# A nanobody against an archaeal PIN domain-containing protein

The target, a PIN domain-containing protein: MKYFFDTYALFEIIGRNKNYEKFSNEEIATSTLNLGELYYGLLKNHGKKIAIHWFNKFKNSTIPINENTIRRGMDFKFENRQKKFSFVDCVGYAAARNHSLMFLTGDNEFGGIPGVEFVK

The starting nanobody: EVQLVESGGGLVQPGGSLRLSCAASGRISNVELMGWYRQAPGKGRELVAGIIVSSGDTGYADSVKGRFTISRDNAKNTLYLQMNSLRPEDTAVYYCAFELGSPGGRRARLYDYWGQGTLVTVSS

Computed backbone of the complex, before any changes:
């Protein structure tokens, strides 16, 4: 397990984005919050049946979010408050760091941040 | 090595119809989702329609709902996309993909087979 897939990365791997093909054999890790965002996006764009399919695919691929994850994520958000990082992005980044995973994202605002794999 | 081969693409006028087919060159076990994806010039790839193998349930992108119909032939392991009332914005390379169940582990891996794509051009 090498990468934490943020919500963007989850959509790109599901959509078979060519730039994400190198991750197709990776064991997927994400968070319950990212999975919630994925589910909502699929609900809007493809309907409940498809949304449930992908939610069930990844429901056992979450890593834990605990008190430390939240505080670390919010410290990171504050340190980078001039950037437009969401709550979920920052918690996901902290979860990735806590588990020694690379944070996989398509948000170029993460450029230059340690432990990030940027793929768009 | 199993290959997926798309056919049925071509040039069609707006309002026209095409039927895409996707055939597997060999047996594929443990398929969970059969899907059609498309990539328009300068855009990302998007799921157009999918069928969940265990239930037969289908889902469609909002942009094609009511115009496109996904179906399959279980005996031949063939996937179809009937495309009606075609619009210029439907112009894209269309790909089929068969998504497999995750082998062995607790966390998902995305393991699937892809076709090489078939071009659909909708132009007056």
């Amino acid at each position: 397990m090498k990468y934490f897939f943020d919500t963007y990365a989850l959509f790109e791997i599901i959509g078979r984005n060519k730039n994400y093909e190198k991750f197709s054999n990776e064991e997927i890790a994400t968070s319950t919050l990212n999975l919630g965002e994925l589910y909502y996006g699929l609900l809007k764009n493809h309907g409940k049946k498809i949304a449930i399919h992908w939610f069930n695919k990844f429901k056992n691929s979450t890593i834990p979010i605990n008190e430390n994850t939240i505080r670390r994520g919010m410290d990171f958000k504050f340190e980078n408050r001039q950037k437009k990082f969401s709550f979920v992005d920052c918690v996901g980044y902290a979860a990735a760091r806590n588990h020694s995973l690379m944070f996989l994202t398509g948000d170029n605002e993460f450029g230059g941040i340690p432990g990030v794999e940027f793929v768009k | 090595e199993v290959q997926l081969v798309e056919s049925g693409g071509g040039l069609v006028q707006p309002g026209g119809s095409l039927r895409l087919s996707c055939a597997a060159s060999g047996r594929i076990s443990n398929v969970e989702l059969m899907g059609w994806y498309r990539q328009a010039p300068g855009k990302g790839r998007e799921l157009v329609a999918g069928i969940i193998v265990s239930s037969g349930d289908t889902g469609y992108a909002d942009s094609v709902k009511g115009r496109f119909t996904i179906s399959r032939d279980n005996a031949k392991n063939t996937l179809y996309l009937q495309m009606n009332s075609l619009r210029p914005e439907d112009t894209a390379v269309y790909y089929c993909a068969f998504e497999l169940g995750s082998p062995g582990g607790r966390r998902a891996r995305l393991y699937d087979y892809w076709g090489q794509g078939t071009l659909v051009t909708v132009s007056s």

The site combines target helices bearing I13, K49, H53, W54, K57 and F58 with loops at R16, S24–A29 and N60–I63. Residues are numbered sequentially along each chain, with no antibody scheme. All structures here, and all gains, losses and ties, are computational estimates rather than measurements. Each mutant is built on and compared with the reference, the best design up to that point.

## CDR3 and the surface around target W54

What does E99L do in CDR3? The modelled interaction gets much weaker. The glutamate forms a hydrogen bond with target H53 and a salt bridge with target K57. Leucine can make neither, and rests against target R16 and W54. Binder L33 and L110 also lose touch with W54, so the cost may extend beyond the polar bonds.

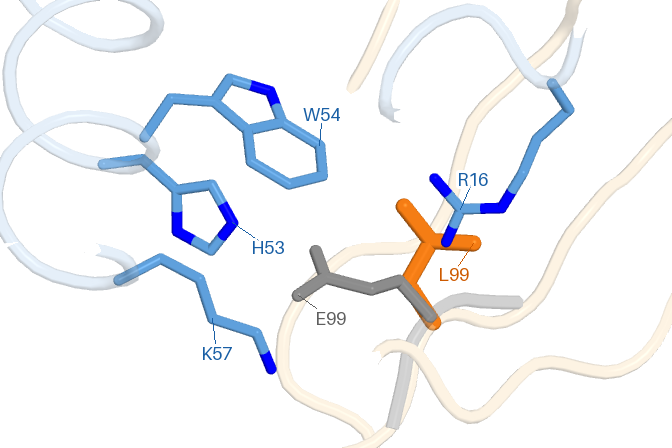
E99L near target R16, H53, W54 and K57, with the old side chain in gray, the new one in orange and target residues in blue. Each close-up shows one of several predicted models, with close polar atoms joined by dashes; the text follows the consensus of the predictions, so the two can differ.

How about L110K, further along CDR3? This mutant is predicted to bind worse. Leucine lies against target I13 and W54, whereas lysine gives up both and makes a backbone hydrogen bond with target S24. A charged side chain probably suits that hydrophobic patch poorly.

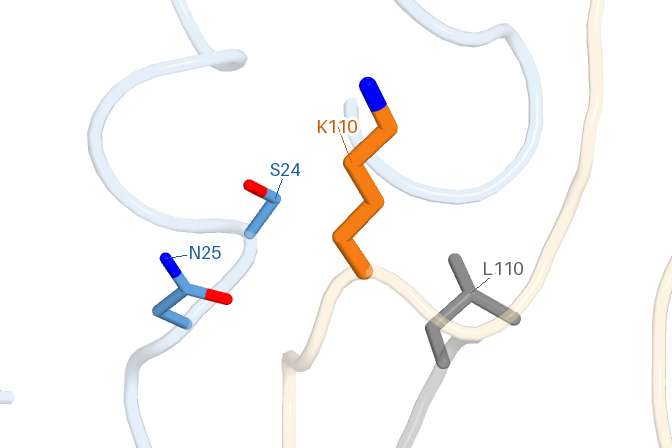
L110K near target S24 and N25, with the old binder laid onto the new pose.

What happens with I52V/A108E, in CDR2 and CDR3? The pair underperforms badly in silico. The shorter valine keeps target H53 but no longer reaches K49. Glutamate retains alanine's backbone bond to target I28, but loses its fit against K57 and F58 and its bond to S61. Crowding at binder position 108 is plausible, though either mutation could be responsible.

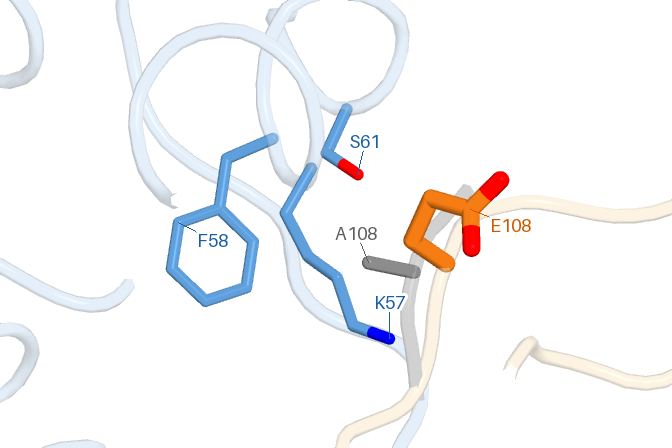
A108E near target K57, F58 and S61.

And L110I/Y111Q, at neighbouring CDR3 positions? The modelled interaction gets stronger, and this mutant becomes the reference. Isoleucine keeps target I13 and W54 and adds I28 and F58, suggesting that its branching fits the hydrophobic patch more fully. Glutamine hydrogen-bonds to target N25, which tyrosine only grazes, and binder R109 gains a salt bridge with target E27. The two mutations' contributions cannot be separated.

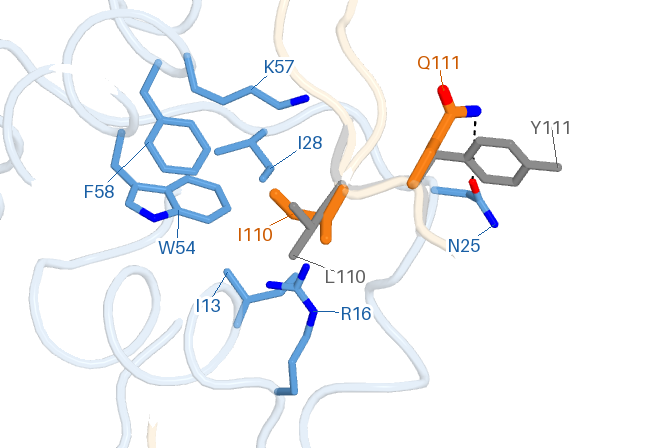
L110I/Y111Q among target I13, R16, N25, I28, W54, K57 and F58.

What does E99L do on this new reference? Predicted binding is about the same, and the reference stays. The polar bonds to target H53 and K57 disappear again, but leucine leans on W54 and K57, and binder E32 in CDR1 now lies against H53 and K57. The value of glutamate at binder position 99 apparently depends on its surroundings.

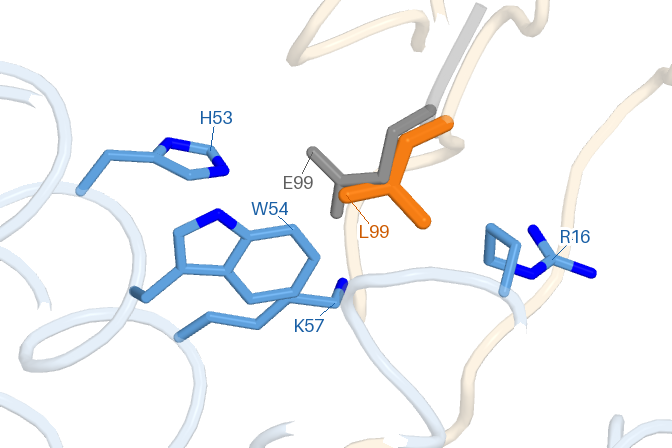
E99L near target R16, H53, W54 and K57.

## CDR2 and the helix bearing target K49

How does D57Y fare in CDR2? It is predicted to bind worse. The binder's aspartate both touches target K49 and forms a salt bridge with it. Tyrosine keeps the touch but has no charge to offer, which probably explains the decline.

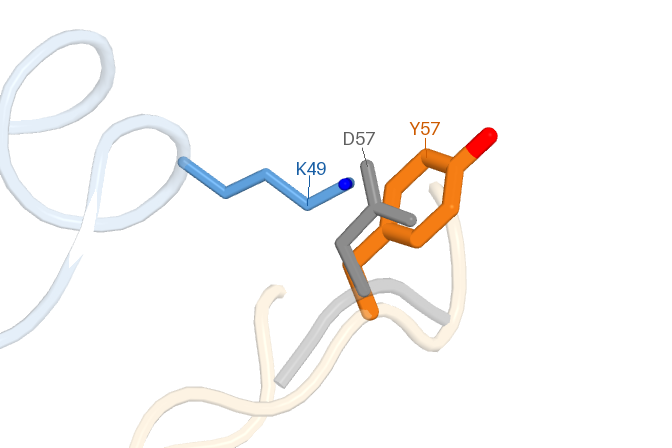
D57Y beside target K49.

What of G59F/Q111T, in CDR2 and CDR3? The modelled interaction gets far weaker. Glycine only brushes target H46 and I50, while phenylalanine presses against I50. Threonine preserves glutamine's hydrogen bond to target N25. Elsewhere, binder L33 leaves target W54, framework Y37 leaves target G15, and framework L47 loses its backbone bond to target H46. The ring may push the binder out of place, although this pair cannot establish that.

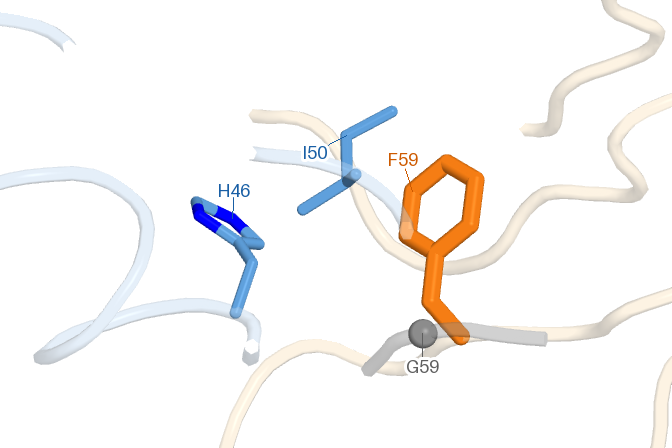
G59F near target H46 and I50.

What if CDR2 carries D57I/G59K? This mutant underperforms by a wide margin in silico, and its pose is too uncertain for contacts to be read. On chemistry alone, it removes the acidic partner of target K49 and puts a positive charge in place of the glycine near target H46 and I50. Either could hurt.

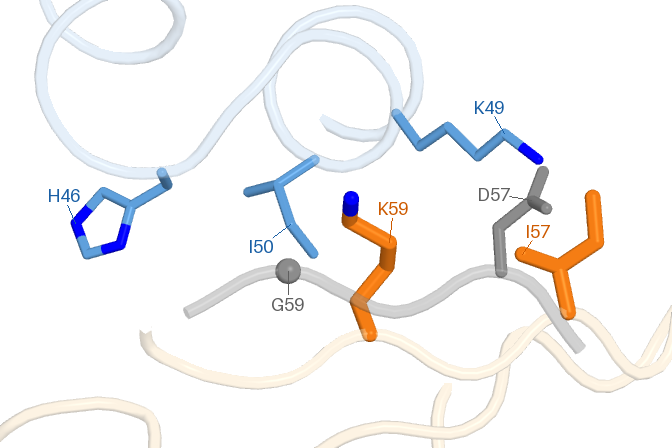
D57I/G59K near target H46, K49 and I50.

What does G59I do alone? The modelled interaction gets weaker. Isoleucine makes the hydrophobic contact with target I50 that glycine scarcely can, and binder L33 joins it there. However, binder I52 loses target H53, and binder S102 loses a hydrogen bond to target K57. All the larger residues tried at binder position 59 occur in weaker predicted binders, suggesting that bulk here disturbs other contacts.

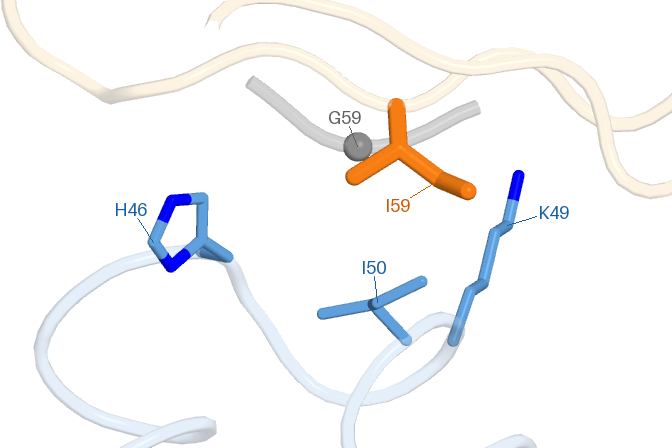
G59I near target H46, K49 and I50.

## CDR3 and the target loops around E27 and S61

What comes of R107F in CDR3? It outperforms the reference in silico and replaces it. Arginine touches target M1 and S61 and hydrogen-bonds to the backbone of S61 and T62. Phenylalanine gives up those bonds but spreads across target M1, E27, A29, S61 and I63. Meanwhile, binder R106 picks up hydrogen bonds to the backbone of target N60 and T62. The ring seems to cover a partly hydrophobic surface while its neighbour takes over the polar work.

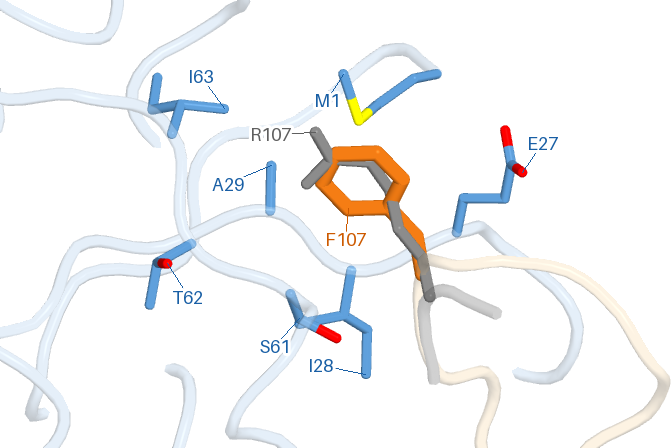
R107F among target M1, E27, I28, A29, S61, T62 and I63.

How about R109L, in the same loop? Predicted binding hardly changes, so arginine stays. Leucine still rests against target E26 and E27, but forfeits the salt bridge with E27 and the bond to the N25 backbone. Binder I110 and Q111 also lose their bonds to target N25. The contacts do not explain why this costs so little, though exposed polar bonds often gain little over bonds to water.

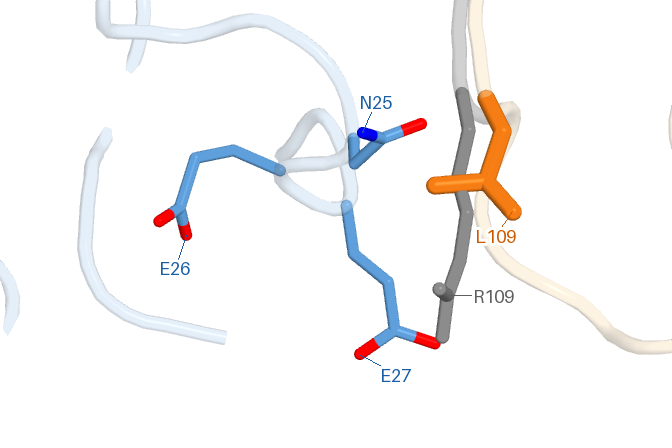
R109L near target N25, E26 and E27.

What follows from L33I/F107L, in CDR1 and CDR3? The pair is predicted to bind much worse. Isoleucine at binder position 33 keeps target H53 but loses W54. Leucine at 107 no longer reaches target A29 or I63, and binder R106 loses its bonds to target N60 and T62. Both residues remain hydrophobic, so shape and reach probably matter, but neither mutation can be singled out.

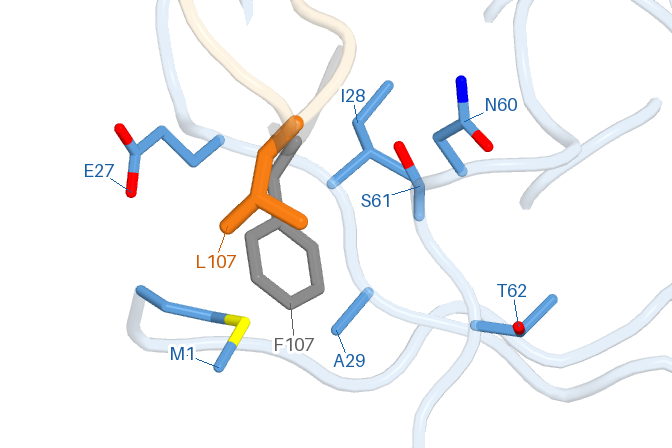
F107L near target M1, E27, I28, A29, N60, S61 and T62.

And F107T/I110L, both in CDR3? The modelled interaction weakens sharply. The small threonine touches target E27, I28 and S61 but misses M1, A29 and I63. Leucine keeps target I13 and W54 and gains R16, yet loses I28, F58 and a backbone bond to N25. Binder R106 also leaves target N60. Thinner hydrophobic coverage is a likely cause, though each position's share is unknown.

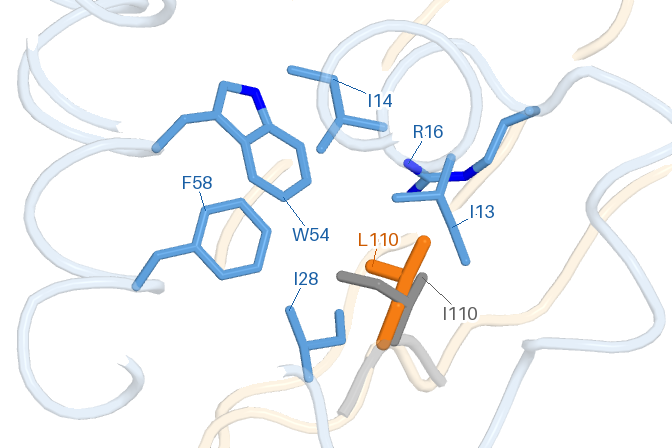
I110L among target I13, I14, R16, I28, W54 and F58.

## The helical face around target I50 and W54

What does G50F do at the start of CDR2? It performs about as well as the reference in silico and is not kept. The binder's glycine makes only slight contact with target I50. Phenylalanine settles against target K49 and I50, and binder L33 also reaches I50. There seems to be room for a ring here, but added contact brings no predicted benefit.

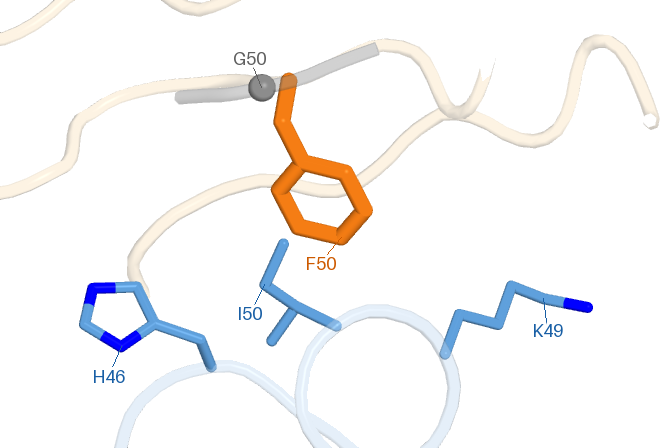
G50F near target H46, K49 and I50.

What about E99Y in CDR3? This mutant is predicted to bind better and becomes the reference. Tyrosine drops glutamate's bonds to target H53 and K57, stays against W54 and hydrogen-bonds to the backbone of target I14. Binder S102 regains its bond to target K57 and framework W114 gains target G15, while binder E32 loses its salt bridge with K57 and framework Y37 and R45 lose contacts with target R16. Leucine brings no predicted gain at this position, so tyrosine's advantage may lie in combining a ring with a far-reaching hydroxyl.

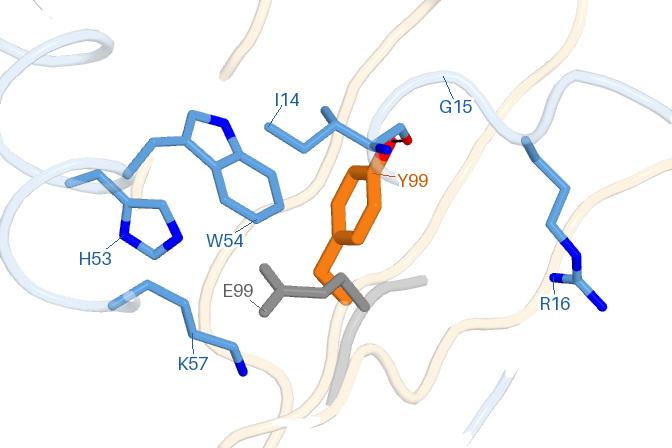
E99Y among target I14, G15, R16, H53, W54 and K57.

## What this target wants

The best design carries E99Y/R107F/L110I/Y111Q. It is predicted to bind far better than the starting nanobody, with a confidently modelled interface.

Its sequence: EVQLVESGGGLVQPGGSLRLSCAASGRISNVELMGWYRQAPGKGRELVAGIIVSSGDTGYADSVKGRFTISRDNAKNTLYLQMNSLRPEDTAVYYCAFYLGSPGGRFARIQDYWGQGTLVTVSS

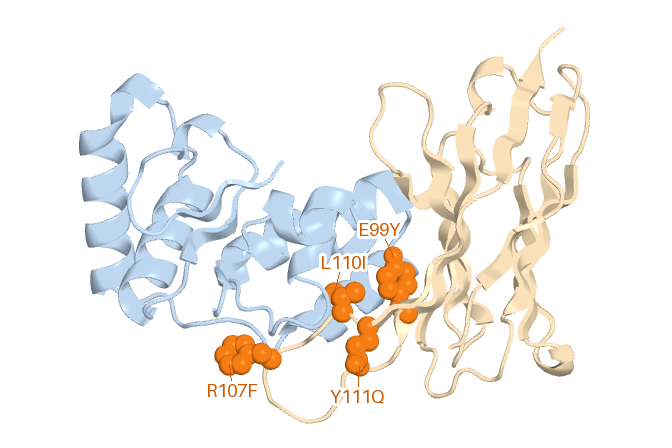
The final complex, with the target in pale blue, the binder in pale orange and the side chains that differ from the start as orange spheres.

The predictions favor a CDR3 with well-fitted hydrophobic side chains. That means tyrosine at binder position 99, between target W54 and the I14 backbone, and phenylalanine at 107, over target A29 and I63. It also means isoleucine at 110, against target I13, I28, W54 and F58, although its gain is seen only together with Y111Q.

Around this core, the predictions favor an acidic residue at binder position 57, facing target K49. They also support keeping binder L33, I52 and the small A108, though these are changed only in pairs. Binder R106 bonds to the target backbone at N60 and T62, and binder D112 pairs with target R16, but neither is tested. Binder positions 50 and 109 tolerate the hydrophobic replacements tried, without predicted gain.

The changes to avoid, by these predictions, are lysine at binder position 110, bulk at 59, loss of the charge at 57 and, less certainly, shrinking the ring at 107.